The target is a TusA family sulfurtransferase from Ursidibacter.

Target sequence: MDYQLDLTAYSCPLPLLITKRAIQQLNKGDCLLLKVSPYIIFSDFELLCQQQGDLSITQKANNKYEWLINKN

Starting nanobody, the first reference, numbered sequentially along its chain: QVQLQESGGGLVQAGSSLRLACAATGSTSGIDVMGWYRQAPGKQRGMVAIIDSGGNPHYADSVKGRFTISRDNAKNTVYLQMNSLKPEDTATYYCHALTMRLRGRRFPARQYWGQGTQVTVSS

Structure prediction before any mutation:
Amino acid sequence: MDYQLDLTAYSCPLPLLITKRAIQQLNKGDCLLLKVSPYIIFSDFELLCQQQGDLSITQKANNKYEWLINKN
Amino acid sequence: QVQLQESGGGLVQAGSSLRLACAATGSTSGIDVMGWYRQAPGKQRGMVAIIDSGGNPHYADSVKGRFTISRDNAKNTVYLQMNSLKPEDTATYYCHALTMRLRGRRFPARQYWGQGTQVTVSS
Repeated sequence: MDYQLDLTAYSCPLPLLITKRAIQQLNKGDCLLLKVSPYIIFSDFELLCQQQGDLSITQKANNKYEWLINKN
Repeated sequence: QVQLQESGGGLVQAGSSLRLACAATGSTSGIDVMGWYRQAPGKQRGMVAIIDSGGNPHYADSVKGRFTISRDNAKNTVYLQMNSLKPEDTATYYCHALTMRLRGRRFPARQYWGQGTQVTVSS
């Protein structure tokens, strides 16, 4: 399933906490599109994904404020 | 829908302590974050302290070491222990809750606010 999560309305630390909750609801093969504000740090989300061990995160080509999380 | 009810505000002298409480009622399953924001006259509402369902707190720099947030998930209640109060802590304190659940292909988050409780710290 492909899902979307718009984080642009929230201030630190809510974007990371909301994302943590959302990735707990993903099943294998799911994809989550994040829409992020410029102040949000990609490496914080990389770390979050690494801590779960079966997630990958990439920034979309041609839109660095849209990030894809895949549950492997 | 989630309803939030604050209690514990008041007028105190600088250096004193207060403990705020906020009880959530209604559709409280799925409350992911609870906490406190404050707004002084002429200022924007700002985060004071929030706590996730796992008990991990986050504080504004101006209150670290003086304020402690805690959460009782069984009662859906959040507390703010405010020690060493200063006149600049004077504000209306608003309880905040955030819920998140999957809806179709989106993860909408909803924010809920209490009515506010006044904290006034005199010198």

All structures here are predictions, and changes in binding are judged by a model's score for the interface rather than by experiment.

## Mutant 1

His58Ile, Arg106Gln and Phe107Val together are level with the reference by the score, so none is kept. Ile58 in CDR2 covers the target's Pro13 and Leu17, as histidine did, and position 106 in CDR3 remains peripheral. Phe107 lay against the target's Tyr3, Ala22, Gln25, Leu26 and Leu32; the smaller valine packs only on Leu5, though it keeps the backbone hydrogen bond to Gln4. New contacts elsewhere, including binder His96 on target Leu14, may offset the loss.

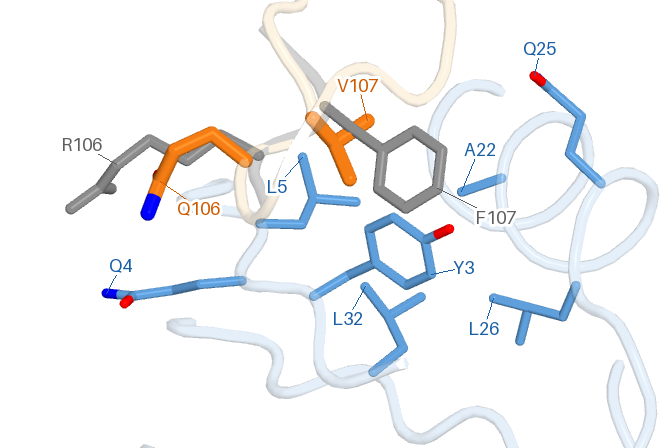
Phe107Val and Arg106Gln near target Tyr3, Gln4 and Leu5, with old side chains gray, new ones orange and target residues blue. Throughout, dashed lines are the polar contacts of just the one model drawn; the description keeps to bonds found in a majority of the models.

## Mutant 2

Ala109Leu, in CDR3, makes no real difference to the score and is dropped. Alanine touched the target's Tyr10 and hydrogen-bonded to it through the backbone. Leucine loses that bond but packs on Leu5 and Ile18 as well as Tyr10, possibly an even trade.

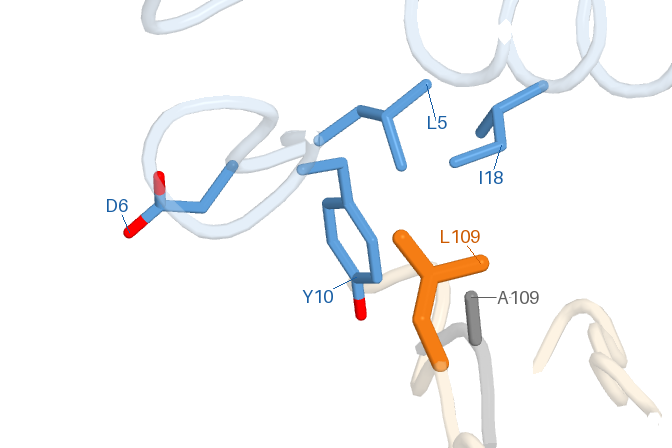
Ala109Leu beside target Leu5, Tyr10 and Ile18.

## Mutant 3

With Arg105Gln and Arg106Val, the score is essentially unchanged, and the reference stays. Arg105 rested on the target's Met1 and hydrogen-bonded to the backbone of Asp2. Glutamine keeps only the backbone pairing with Gln4, while position 106 grazes the target before and after. Neither arginine side chain seems to matter much.

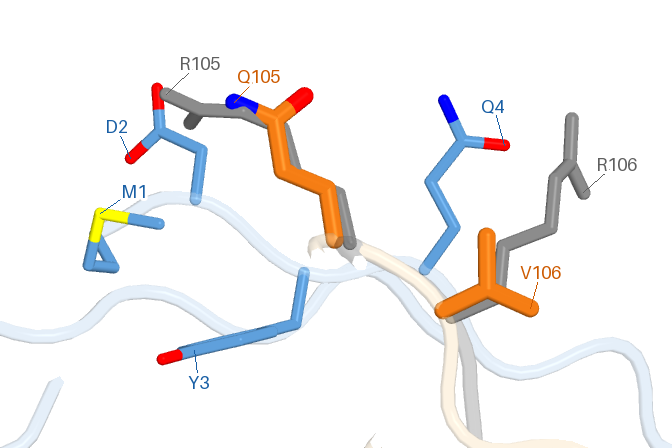
Arg105Gln and Arg106Val alongside target Met1 through Gln4.

## Mutant 4

The mutant with Asp32Tyr and Ala109Thr is superior by the score and becomes the reference. In CDR1, Asp32 formed a salt bridge with the target's Arg21. Tyrosine gives up the charge but lies against Arg21 and Leu17 and hydrogen-bonds to the Leu17 backbone. Thr109 offers a side-chain hydrogen bond to the target's Tyr10 in place of alanine's backbone bond. Either swap could account for the gain.

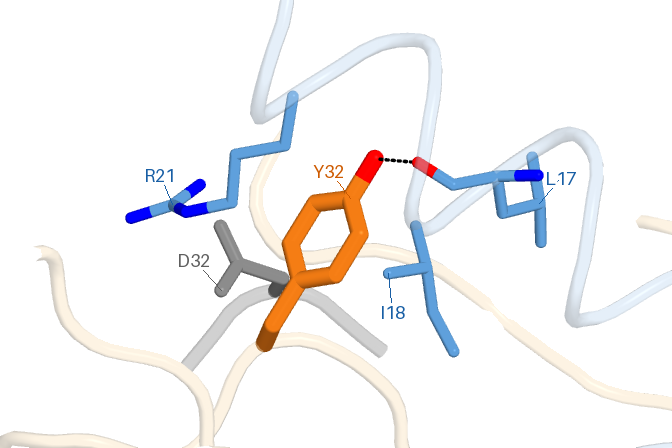
Asp32Tyr next to target Leu17, Ile18 and Arg21.

## Mutant 5

Met100Asp is inferior by the score and is discarded. This CDR3 methionine packed on Ile18, Arg21 and Ala22 of the target's helix. Aspartate gains a salt bridge to Arg21 and a hydrogen bond to Gln25 but leaves Ile18 and Ala22, and binder Tyr32 loses its hold on target Leu17. The polar bonds apparently do not repay the lost nonpolar packing.

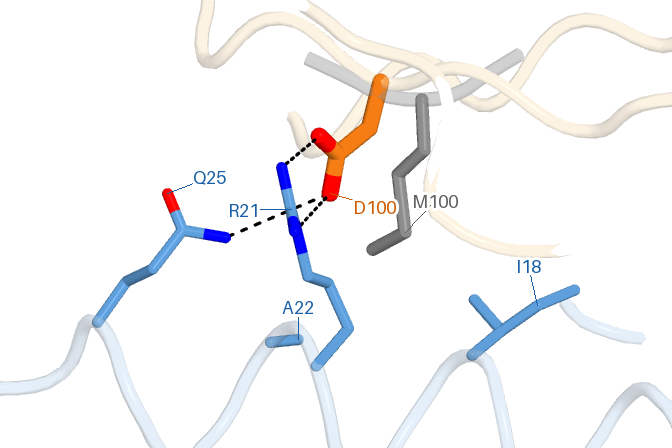
Met100Asp facing target Ile18, Arg21, Ala22 and Gln25.

## Mutant 6

Leu98Arg with Phe107Tyr gives a mutant that is inferior by the score, and the reference stands. In CDR3, Leu98 sat among the target's Tyr10, Leu14 and Ile18, whereas arginine holds only Leu14. Tyr107 makes no stable contact where phenylalanine covered the patch around the target's Tyr3 and Leu5. Both swaps bring polar groups to largely hydrophobic surfaces, so either may be responsible.

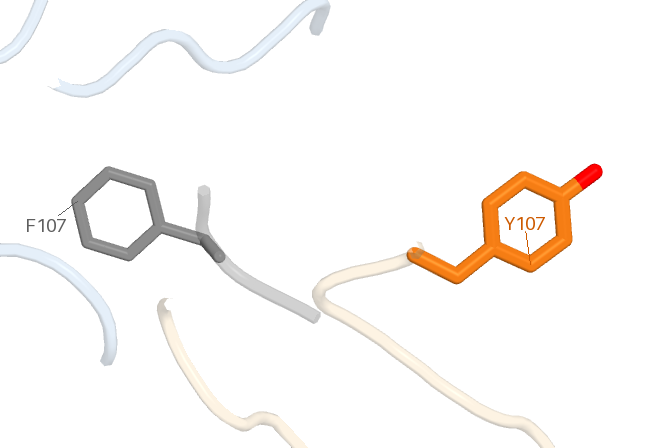
Phe107Tyr, with the old binder overlaid on the new pose and no target residue near enough to draw.

## Mutant 7

By the score, the pair Met100Gly and Gly104Ile is inferior, and both swaps are set aside. With no side chain, Gly100 merely brushes the target's Arg21 and Gln25, abandoning Ile18 and Ala22. Gly104 hardly reached the target's Tyr3, and isoleucine finds no lasting contact. Losing methionine is a plausible cause, as in mutant 5, though replacing Gly104 could also strain CDR3.

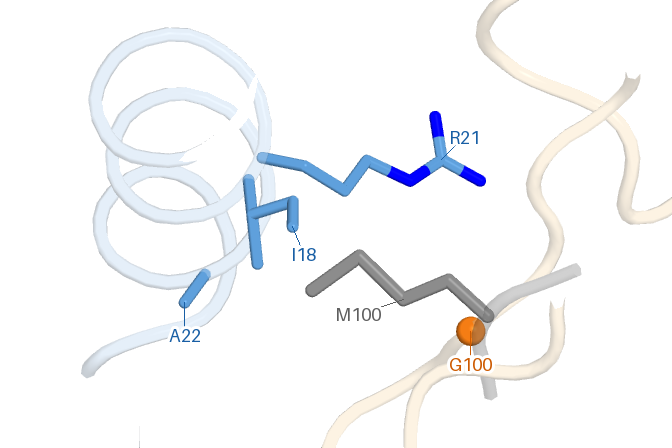
Met100Gly opposite target Ile18, Arg21 and Ala22.

## Mutant 8

Ser53Asp, in CDR2, is far superior by the score and becomes the new reference. Serine only skimmed the target's Arg21; aspartate forms a salt bridge with it, the likely source of the gain. Asp100 paired with the same arginine but displaced a well-packed methionine, whereas this charge comes from a position that was doing little.

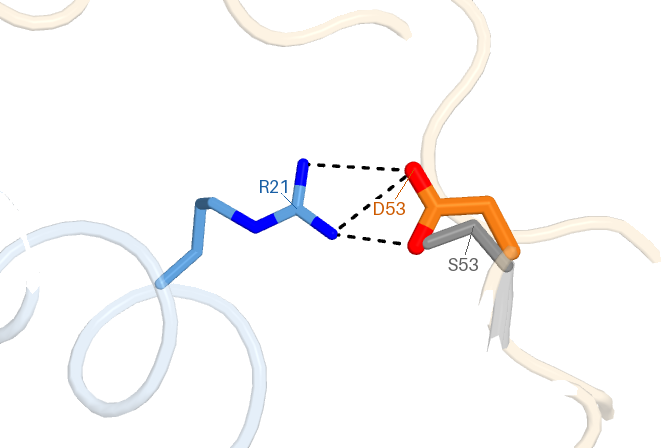
Ser53Asp beside target Arg21.

## Mutant 9

Combining Ser29Glu, Val33Ile and Met100Phe leaves the score about where it was, so nothing carries forward. In CDR1, position 29 stays clear of the target, and Ile33 adds the target's Leu17 to valine's contact with Leu14. Phe100 covers the target's Ile18, Arg21 and Ala22 just as methionine did, suggesting that another large hydrophobic side chain can serve in this pose.

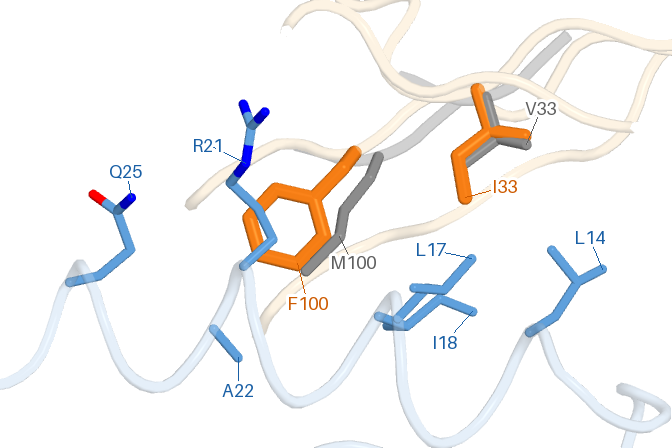
Met100Phe and Val33Ile along target Leu14, Leu17, Ile18, Arg21 and Ala22.

## Mutant 10

Leu98Trp and Gln111Ser yield a far inferior score and are rejected. Tryptophan touches the target's Tyr10 and Ile18, as leucine did, while the short Ser111 in CDR3 loses glutamine's contact with Tyr10. Binder Met100 also slips off Ile18. The bulky ring may crowd its neighbors, but these modest contact changes do not fully explain so large a drop.

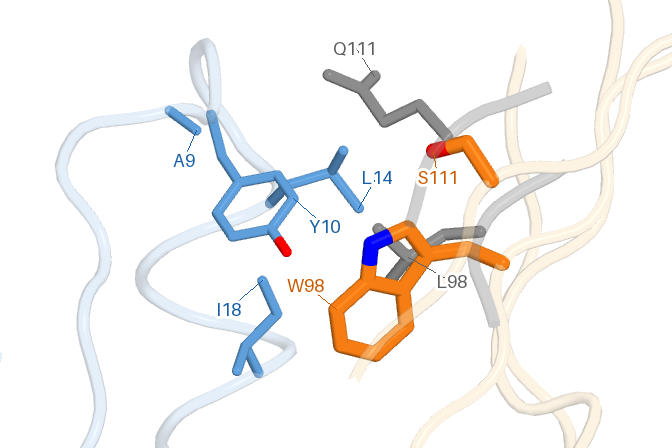
Leu98Trp and Gln111Ser around target Tyr10, Leu14 and Ile18.

## Mutant 11

Val33Ile alone scores on a par with the reference and is not retained. Isoleucine again extends from the target's Leu14 to Leu17, and binder Leu98 picks up Leu14. An extra contact need not improve predicted binding; valine seems to be enough here.

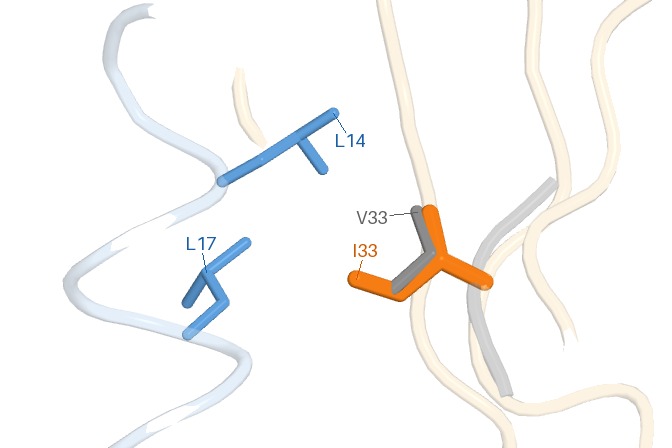
Val33Ile against target Leu14 and Leu17.

## Mutant 12

Tyr32Ala, Phe107Asp and Thr109Ile together are superior by the score, and this mutant takes over as the reference. Ala32 keeps only the contact with the target's Arg21, giving up Leu17. Asp107 makes no steady contact, vacating phenylalanine's hydrophobic patch and losing its backbone bond to the target's Gln4. Ile109 exchanges the hydrogen bond to the target's Tyr10 for packing on Leu5, Tyr10 and Ile18.

The pose also shifts. The backbones of binder Ser29 and Ile31 now hydrogen-bond to the target's Arg21, and binder Leu102 covers much of the patch that Phe107 held. The gain may come from this rearrangement, and this mutant cannot tell us which swap drives it.

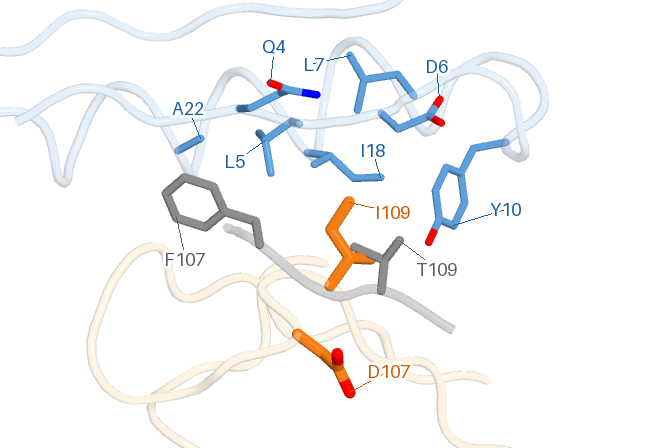
Thr109Ile and Phe107Asp near target Gln4, Leu5, Tyr10 and Ile18.

## Mutant 13

The reversal Ile109Thr proves inferior by the score, so isoleucine stays. Threonine recovers the hydrogen bond to the target's Tyr10 but gives up the packing on Leu5, Tyr10 and Ile18. This single swap shows that isoleucine contributes in the present reference, probably by filling a hydrophobic site. Leucine reached the same residues without benefit in mutant 2, so the advantage may depend on pose or side-chain shape.

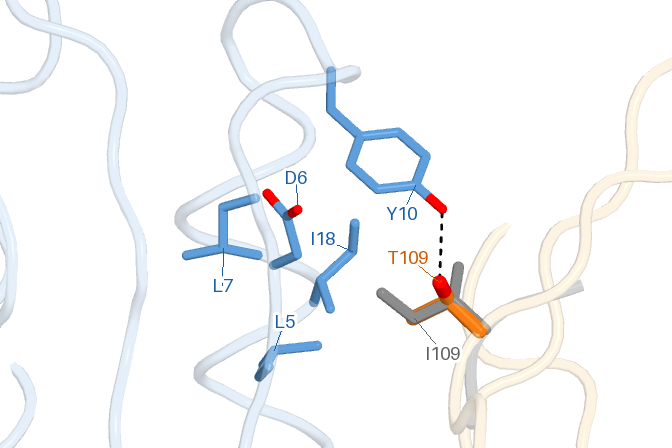
Ile109Thr among target Leu5, Tyr10 and Ile18.

## Mutant 14

The score is far inferior with Met100Phe and Asp107Phe, and neither is kept. In the shifted pose, Met100 packs on the target's Leu5, Arg21 and Ala22, with a backbone bond to Gln25. Phe100 trades Leu5 and that bond for Ile18. Phe107 returns to the target's Tyr3, Leu5, Ala22 and Leu32, but binder Ser29, Ile31 and Ala32 all lose Arg21. Restoring the old CDR3 contacts seems to cost the CDR1 ones.

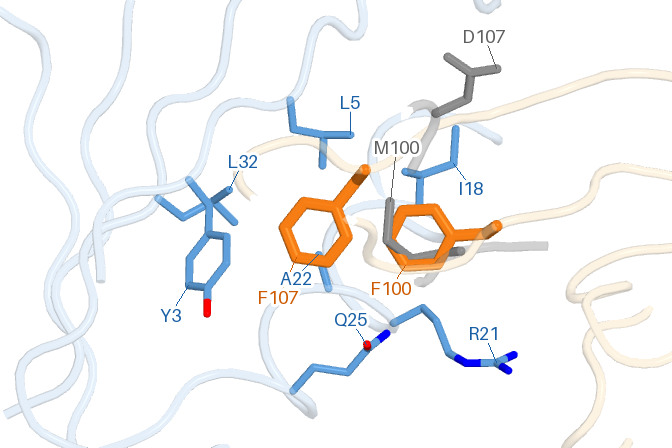
Met100Phe and Asp107Phe with target Tyr3, Leu5, Ile18, Arg21, Ala22 and Leu32.

## Mutant 15

Gln111Arg is neither superior nor inferior by the score, and glutamine remains. Both long side chains lie against the target's Tyr10, although binder Leu98 loses touch with that ring in the mutant. The added charge finds no partner, so reach may matter more than charge here.

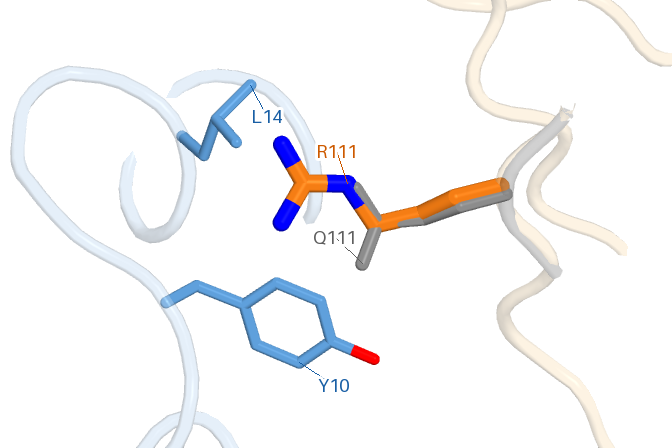
Gln111Arg near target Tyr10 and Leu14.

## Mutant 16

Met100Phe, Arg105Ser and Asp107Phe make a mutant that is far inferior by the score, leaving the reference in place. Arg105 had no steady contact, and serine only grazes the target's Asp2 through Gln4. The two phenylalanines pack as in mutant 14, and binder Ser29 and Ile31 again lose their bonds to the target's Arg21. Shortening residue 105 does not rescue the pair.

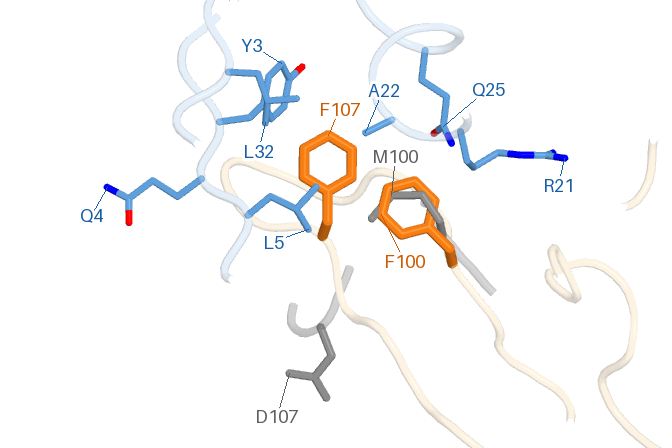
Met100Phe and Asp107Phe near target Tyr3, Leu5, Arg21, Ala22 and Leu32.

## Mutant 17

Val33Ile, Arg105Ser and Asp107Phe also come out far inferior by the score and are dropped. Ile33 matches valine on the target's Leu14 and Leu17, Ser105 gains a backbone bond to Gln4, and Phe107 settles on Tyr3, Ala22, Gln25 and Leu32. The CDR1 backbone bonds to the target's Arg21 vanish even with Met100 intact. Asp107Phe is never tested alone, but it is shared by mutants 14, 16 and 17 and is the likeliest cause.

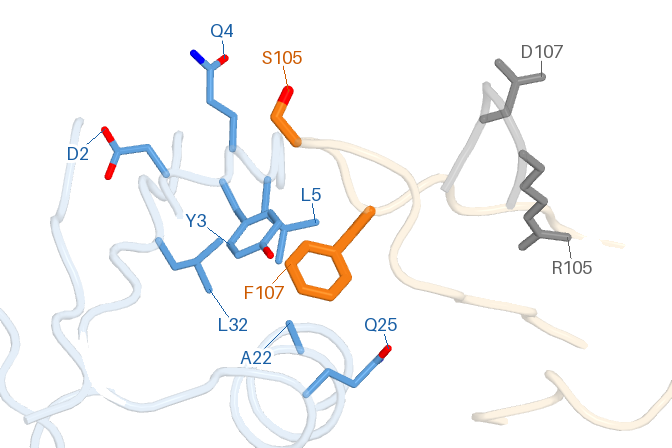
Asp107Phe and Arg105Ser near target Tyr3, Gln4, Ala22, Gln25 and Leu32, with the old binder overlaid on the new pose.

## Mutant 18

With Arg101Ile and Leu102Asp in CDR3, the mutant is far inferior by the score, and the reference holds. Arg101 only brushed the target's Gln25, but Leu102 packed on Tyr3, Leu5, Ala22, Gln25 and Leu26, with a backbone bond to Gln25. Neither replacement makes a stable contact. Putting a carboxylate in place of so well-packed a leucine probably does most of the harm, though the swaps are not tested separately.

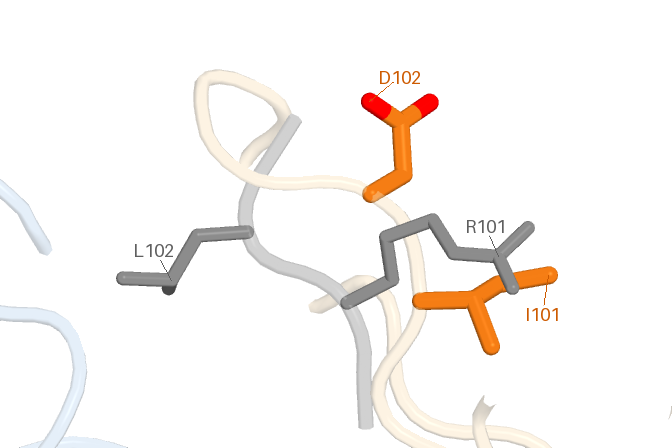
Leu102Asp and Arg101Ile, with the old binder overlaid on the new pose and no target residue close enough to show.

## What the target favors

The best design is mutant 12, which differs from the start by Asp32Ala, Ser53Asp, Phe107Asp and Ala109Ile. It is far superior to the start by the score, and its interface is predicted with confidence.

Final sequence: QVQLQESGGGLVQAGSSLRLACAATGSTSGIAVMGWYRQAPGKQRGMVAIIDDGGNPHYADSVKGRFTISRDNAKNTVYLQMNSLKPEDTATYYCHALTMRLRGRRDPIRQYWGQGTQVTVSS

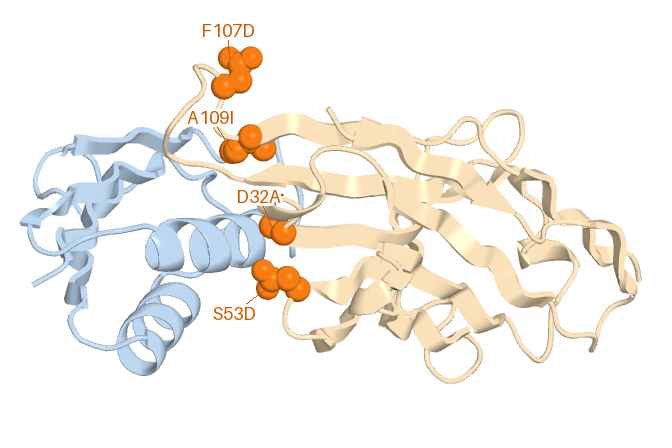
The final complex, with the target pale blue, the binder pale orange and side chains that differ from the start as orange spheres.

The predictions favor a binder that pairs with the target's charges while covering its hydrophobic surface. The target's Arg21 is central, taking a salt bridge from binder Asp53, the clearest single gain, and backbone hydrogen bonds from Ser29 and Ile31 beside a small Ala32. Binder Asp52 and Arg103 also pair with the target's Lys20 and Asp30, respectively, though neither position was varied.

The core calls for nonpolar side chains. Binder Leu98 and Ile109 cover the area around the target's Tyr10 and Ile18, while Met100 and Leu102 cover Leu5 and Ala22. Valine or isoleucine at binder position 33 suits the target's Leu14 and Leu17, Ile50 and His58 rest on Pro13, and a long side chain at 111 reaches Tyr10.

The predictions argue against aspartate at binder position 100 and, in the final pose, threonine at 109. On the less direct evidence of combined swaps, they also disfavor arginine or tryptophan at 98, glycine at 100, aspartate at 102 and a return to phenylalanine at 107. That ring packs well locally, but the models favor the arrangement in which residue 107 stays off the target, Leu102 fills the patch and CDR1 holds the target's Arg21.